Scientist: What surface does this minibinder cover on its target, a RES domain-containing protein from Bacteroidota?

The target sequence is: MMLVYRIASCQHINDLSGKGAALYGGRWNSKDIHMVYTAESAALALLETVVHIGKIPERGYCMITIKIPSDKILRTKPDKLPADWHKNPAPDILKTFGDQYIDEGKYVAMQVPSVIMPEGHNFLLNPAHADFKKVKITAQRTLTIDERLLHARGIQ

The starting binder is: SNVLTLGVPELIEIFKDEPETMKVFLRVLFEILRKKMGPEEFRELLEDHAREGAGNPDFMEVVREFMQ

Computed backbone of the complex, before any changes:
Amino acid sequence: MMLVYRIASCQHINDLSGKGAALYGGRWNSKDIHMVYTAESAALALLETVVHIGKIPERGYCMITIKIPSDKILRTKPDKLPADWHKNPAPDILKTFGDQYIDEGKYVAMQVPSVIMPEGHNFLLNPAHADFKKVKITAQRTLTIDERLLHARGIQ
Amino acid sequence: SNVLTLGVPELIEIFKDEPETMKVFLRVLFEILRKKMGPEEFRELLEDHAREGAGNPDFMEVVREFMQ
Repeated sequence: MMLVYRIASCQHINDLSGKGAALYGGRWNSKDIHMVYTAESAALALLETVVHIGKIPERGYCMITIKIPSDKILRTKPDKLPADWHKNPAPDILKTFGDQYIDEGKYVAMQVPSVIMPEGHNFLLNPAHADFKKVKITAQRTLTIDERLLHARGIQ
Repeated sequence: SNVLTLGVPELIEIFKDEPETMKVFLRVLFEILRKKMGPEEFRELLEDHAREGAGNPDFMEVVREFMQ
């Protein structure tokens, strides 16, 4: 078992169905493919959140700690990905990789490098995998950014 | 309690084993804040954070970048 971290709006933080990723698609999944995006550390999850911060949700962010099986993880490395894997917008081939990993159903998670910190990893969980029943939220907390850090005017 | 308030001490603790990740985080956050506040208000914010983070060289590296 290992720990991974997810930050999202507190309204949706407990939904591990992958519905958000399925609704909009993501870097590693096409629309209609259910996937749960997590980070290897709270620090990386926080970095991923702040990089995409446009508006802070009205209820703020929540963080969950998730315990996952560590014996069925598909591990990837940057040198086995297309050379442009890190670009924005993402190459569509990354969605093909993610979709195939989900459809094969061999692994409960896929480890991918973080675009922002390639030395760090994100874990893309498969909610349809048989071992997903072993996935447990072990902690949850609200993240409030200190008013002095923000000078609370306007990150909305 | 189940609330984590992200201030300078909490950020230093969360990132203590990931100083390069912390520096990227701070650069993004300070750039957002610099665009949202007036220059004097932002300078006061940096000075406040410098006092709280003075013992952390990676934190202070980013503060100094933004004070120039």

Colleague: It covers a hydrophobic helix face around target L46, L47 and V50, pairs with the strand around T142 and T144, and reaches a short helix containing L149. All structures and binding effects here are predictions, not measurements, and may be mistaken.

Scientist: What do the binder mutations K36R and L45G do?

Colleague: The design ranks far worse and has no reliable pose. Binder K36 has no steady contact, and L45 only grazes target R148. Glycine may destabilize the third helix, but the two effects can't be separated.

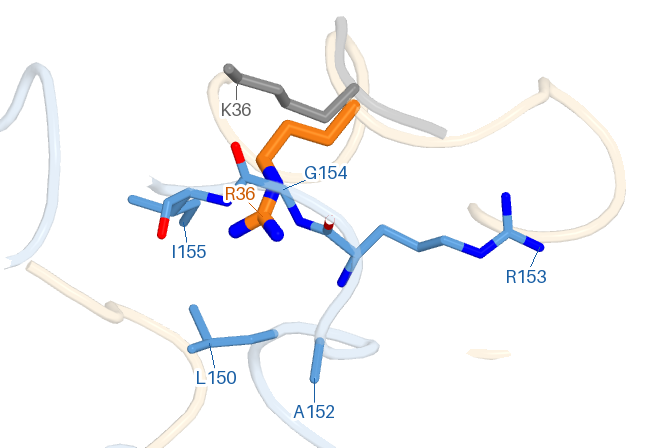
K36R is overlaid on the earlier pose near target L150, A152 and R153, with the old side chain gray, the new orange and the target blue. Only one of the repeated predictions is pictured each time, with dashes for its possible hydrogen bonds; the text follows the consensus of the predictions, so the two can differ.

Scientist: What about E20D, T21K and F25L?

Colleague: Computed binding goes down sharply, leaving the placement uncertain. Binder T21 originally rests on target L47 and M117, F25 covers L46, L47 and V50, and E20 skims M117. A new charge and a smaller side chain may suit this greasy patch poorly.

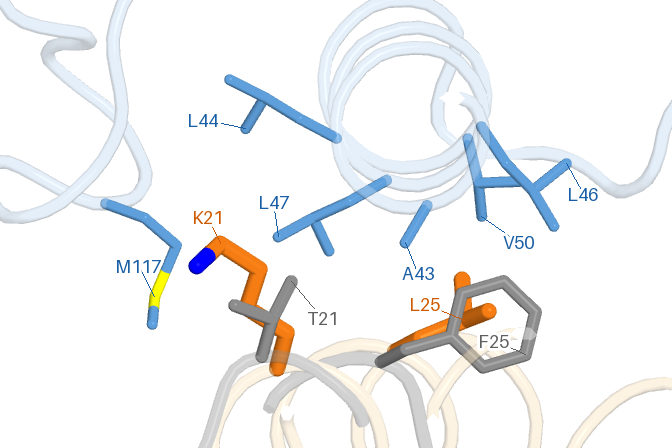
F25L and T21K are shown with target L46, L47, V50 and M117.

Scientist: And L6M, L11P and I32L?

Colleague: They rank far lower, with no dependable pose. Binder L6 normally lies against target L46 and I145, while L11 and I32 touch the target lightly. Proline could break the first helix, though any of the three may contribute.

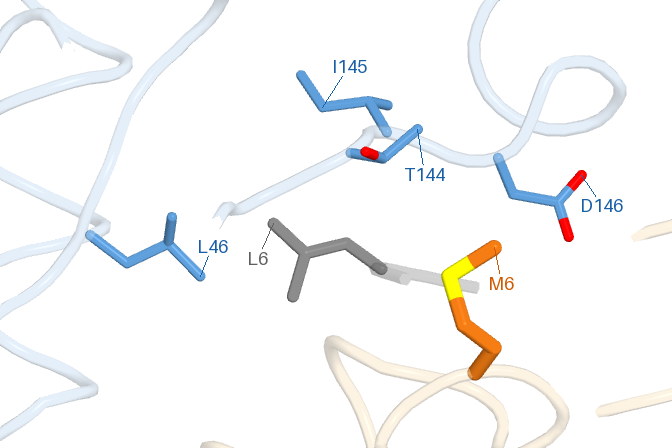
L6M is overlaid on the earlier pose beside target L46 and I145.

Scientist: How do N2D and R64E fare?

Colleague: They rank better and are carried forward. Binder D2 keeps the backbone hydrogen bond to target T142 and adds contact with R141, whose positive charge may favor aspartate. Binder position 64 has no steady contact either way, but can't be ruled out.

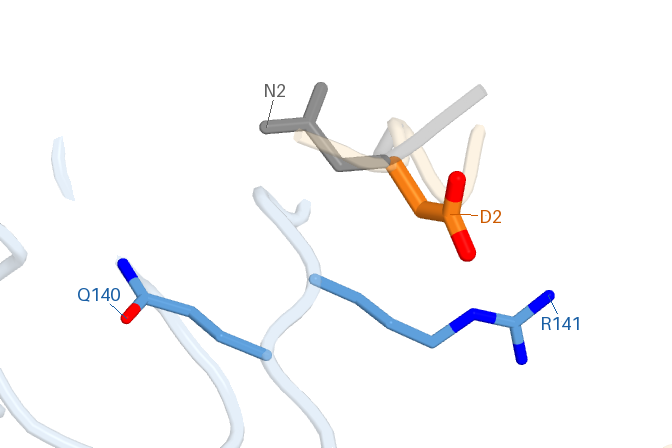
N2D appears with target Q140 and R141.

Scientist: What happens on adding E18M and E44T?

Colleague: The modelled interaction gets much weaker, and the pose is unclear. Methionine can't reproduce binder E18's side-chain hydrogen bonding, which may matter at target S41. Binder E44 only brushes target A152 beforehand.

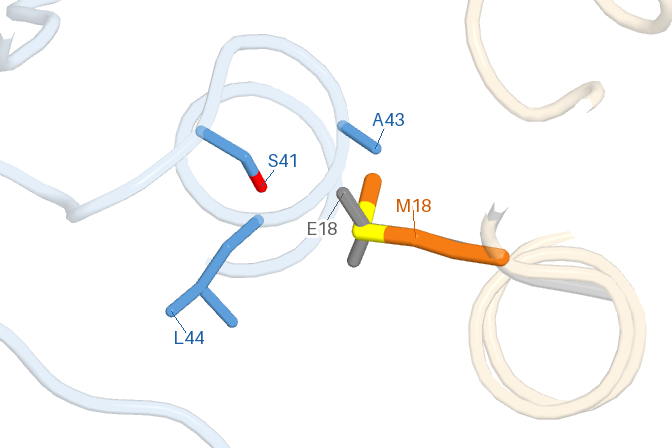
E18M is overlaid on the earlier pose near target S41, A43 and L44.

Scientist: And the round with D2E and L4F?

Colleague: It ranks far worse. The strand's backbone bonds survive, and binder F4 still meets target R141 and L143, but E2 loses the R141 contact. Binder T5 also loses its hydrogen bond to target T144, and I32 leaves target G54 and K55. The bulkier residues may shift the binder.

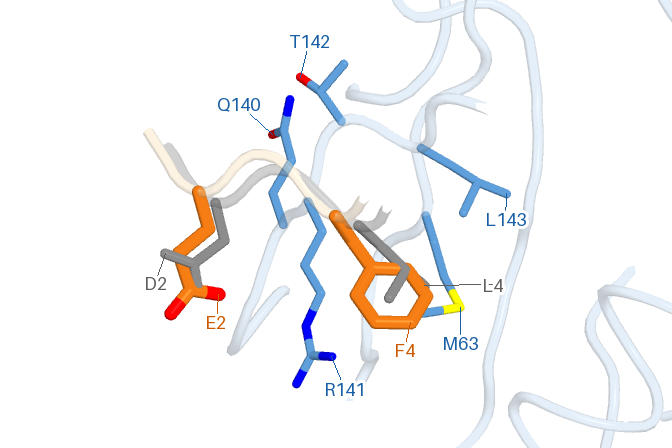
L4F and D2E are shown with target R141, T142 and L143.

Scientist: What comes of E10D, L33R and L45A?

Colleague: They are expected to hurt greatly, and no clear pose emerges. Alanine shortens binder L45, which sits against target L150 and A152, while arginine puts charge where L33 grazes target L149 and L150. Both could cost hydrophobic contact. Binder E10 has no steady partner at this stage.

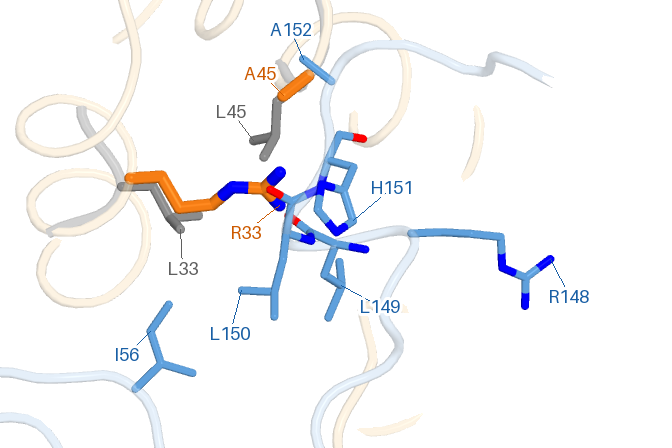
L33R and L45A are overlaid on the earlier pose near target L149, L150 and A152.

Scientist: How about E20F, V24A and I32M?

Colleague: Computed binding goes up substantially, making this the best design so far. Binder F20 settles on target M117, which E20 hardly reached, while A24 keeps target L47 but gives up M117. Binder M32 adds target V50 to G54 and K55, and binder D48 gains a hydrogen bond to the target's R153 backbone. Better hydrophobic coverage is a plausible reason, though no mutation is isolated.

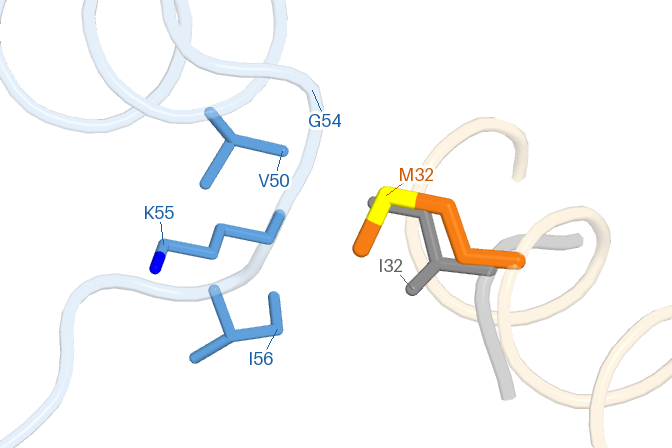
I32M appears with target V50, G54, K55 and I56.

Scientist: What do H49W and E64R do to that design?

Colleague: It ranks far lower, without a trustworthy pose. Binder H49 both touches target L149 and hydrogen-bonds to its backbone, an arrangement tryptophan may be too large to keep. Binder E64 has no steady contact to lose.

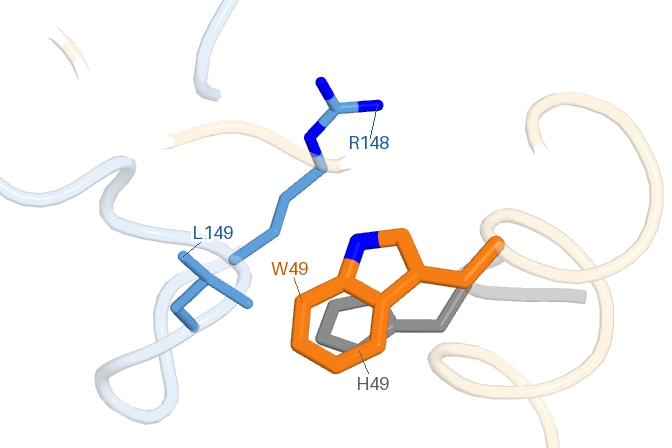
H49W is shown beside target R148 and L149.

Scientist: And V3S with F15V?

Colleague: The modelled interaction gets far weaker, with no settled placement. Binder V3 lies on target T144, and F15 on A43 and L46. Both replacements remove nonpolar bulk, which probably leaves those surfaces less covered.

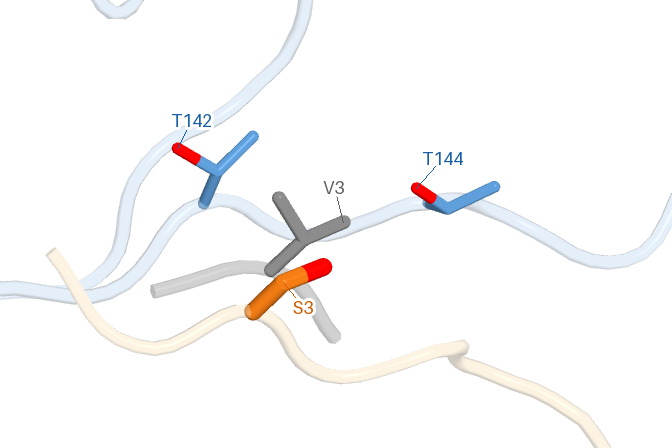
V3S appears with target T142 and T144.

Scientist: Where do F25P and L45F rank?

Colleague: Far lower, and the pose is unreliable. Binder F25 spans target L46, L47, V50 and I56, so proline removes a central ring and may distort the second helix. Phenylalanine might also crowd binder L45's site on target L150, H151 and A152.

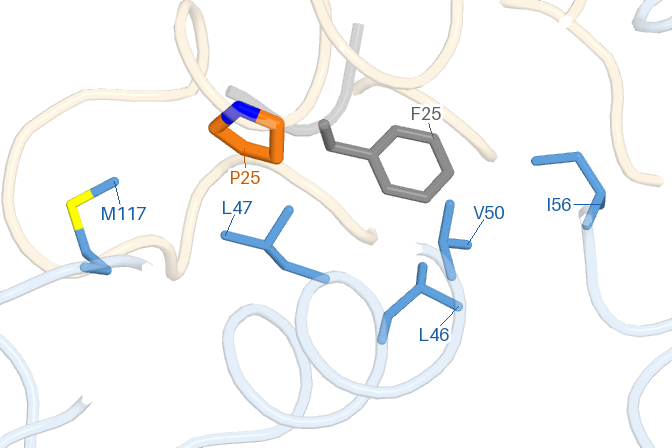
F25P is overlaid on the earlier pose near target L46, L47, V50 and I56.

Scientist: What about V3T and I14L?

Colleague: They are expected to help, and both are kept. Binder T3 touches target T144 as valine did, while L14 reaches target A42 and L46 as well as the original A43. Leucine's shape may fit this helix face better, although threonine could contribute too.

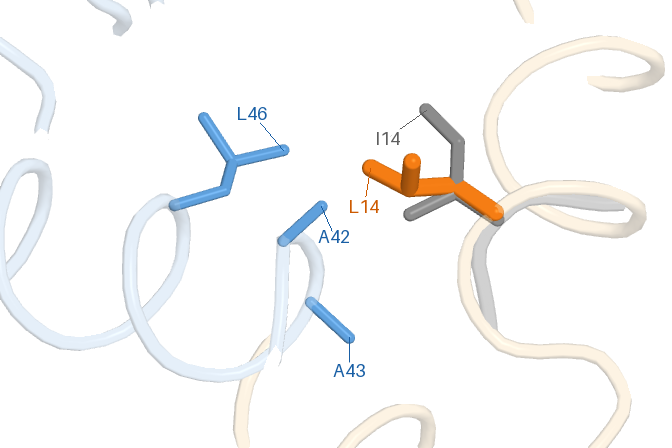
I14L is shown with target A42, A43 and L46.

Scientist: How does the round with D2N and L14E go?

Colleague: Computed binding drops steeply, and the binder's position becomes uncertain. Asparagine could retain binder D2's backbone bond to target T142, so the likelier cause is glutamate's charge on the nonpolar target patch of A42, A43 and L46.

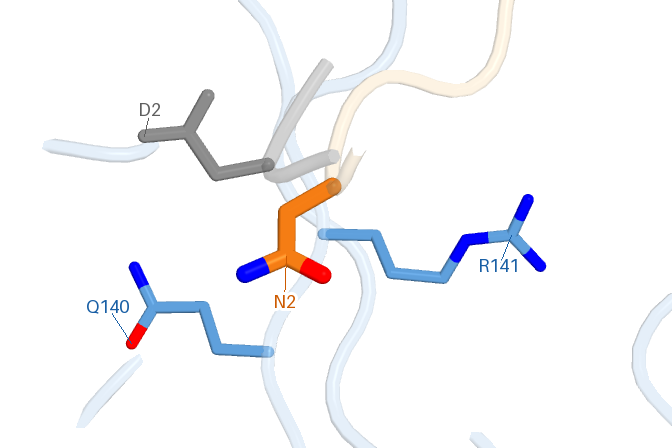
D2N appears beside target Q140 and R141.

Scientist: And D2N paired with L45V?

Colleague: That ranks worse. Binder N2 keeps the backbone bond, but V45 loses target L150 while retaining H151 and A152. Binder V28 gains target V50, yet T3 leaves target T144, and F25 and L29 leave target I56. Valine may be too short here. This smaller decline also supports L14E as the main problem in the previous round.

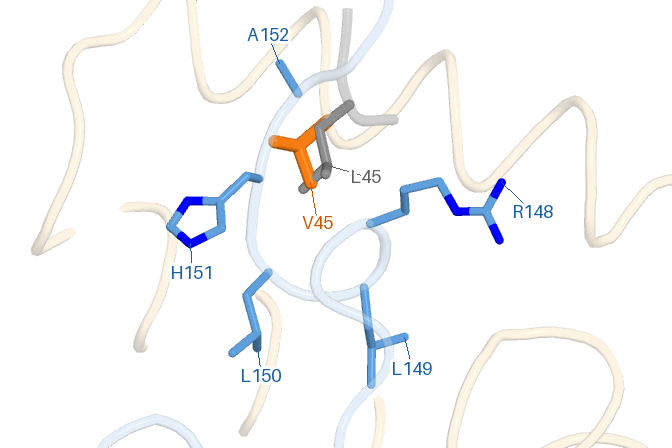
L45V is shown with target L150, H151 and A152.

Scientist: What is the effect of L6K and E52D?

Colleague: They are expected to hurt badly, with no convincing pose. Binder L6 bonds through its backbone to target T144 and D146 and tucks against L46 and I145, where a charge is probably unwelcome. Binder E52 only skims target R148.

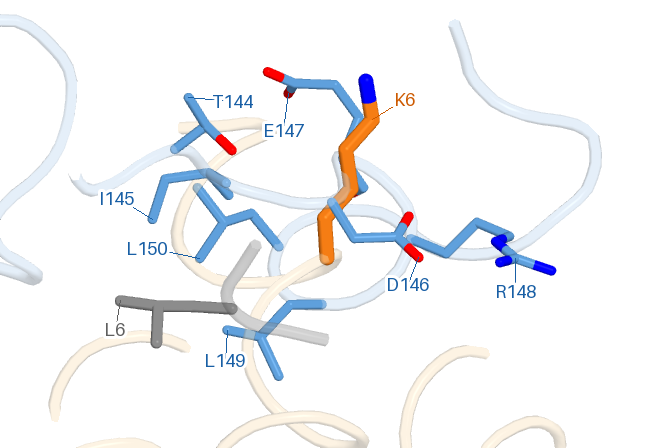
L6K is overlaid on the earlier pose near target T144, I145 and D146.

Scientist: And L4Y with R51Y?

Colleague: The modelled interaction gets much weaker. Binder Y4 keeps leucine's contacts, and position 51 has no steady partner before or after. Binder L6 gains target L149, but binder T3, L14 and F15 lose target T144, A42 and L46, respectively. As with L4F, a ring may fit locally while disturbing packing elsewhere.

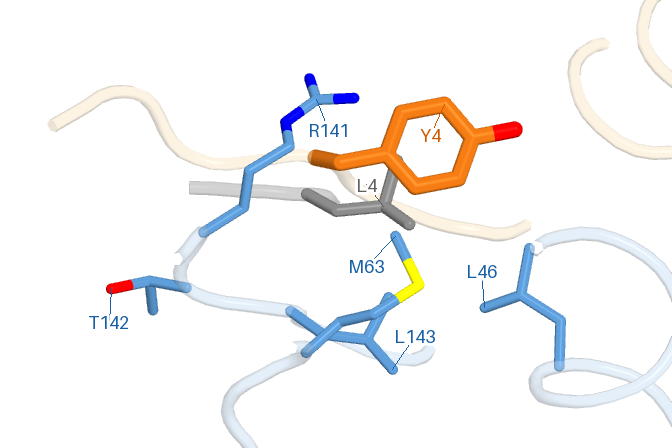
L4Y appears with target R141, T142 and L143.

Scientist: Which design is best overall?

Colleague: The one carrying N2D, V3T, I14L, E20F, V24A, I32M and R64E. It ranks far better than the start, and its interface is confidently predicted.

Its sequence is: SDTLTLGVPELIELFKDEPFTMKAFLRVLFEMLRKKMGPEEFRELLEDHAREGAGNPDFMEVVEEFMQ

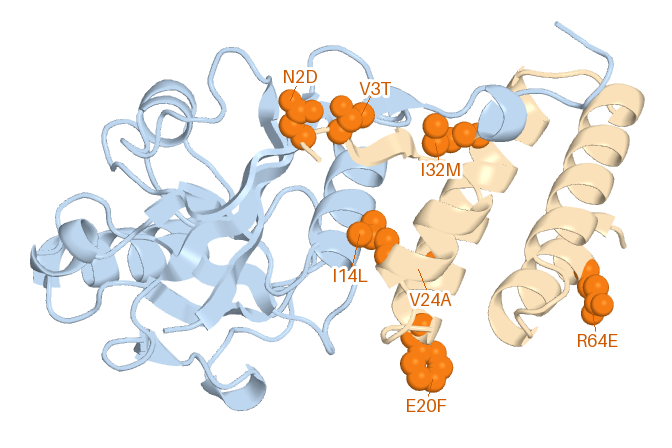
The final complex shows the target in pale blue and the binder in pale orange, with side chains that differ from the start as orange spheres.

Scientist: So what does this target want from a binder?

Colleague: The predictions favor backbone pairing from binder positions 2, 4 and 6 to target T142, T144 and D146, with leucines at 4 and 6 and perhaps aspartate at 2. They favor hydrophobic binder L14, F15 and F25 around target L46, M32 against target G54 and K55, and leucines at 33 and 45 against target L150. Polar binder E18, D48 and H49 supply hydrogen bonds to target S41 and the backbones of R153 and L149. Binder F20 and M32 arrive with the largest gain, but their contacts with target M117 and V50 aren't evident in the final interface, so their roles remain uncertain.

The predictions disfavor charges on the hydrophobic patches, aromatic rings at binder position 4, smaller side chains at 15, 25 or 45, extra bulk at 45 or 49, and proline or glycine within helices. Because every round combines mutations, each of these single-position preferences is an inference.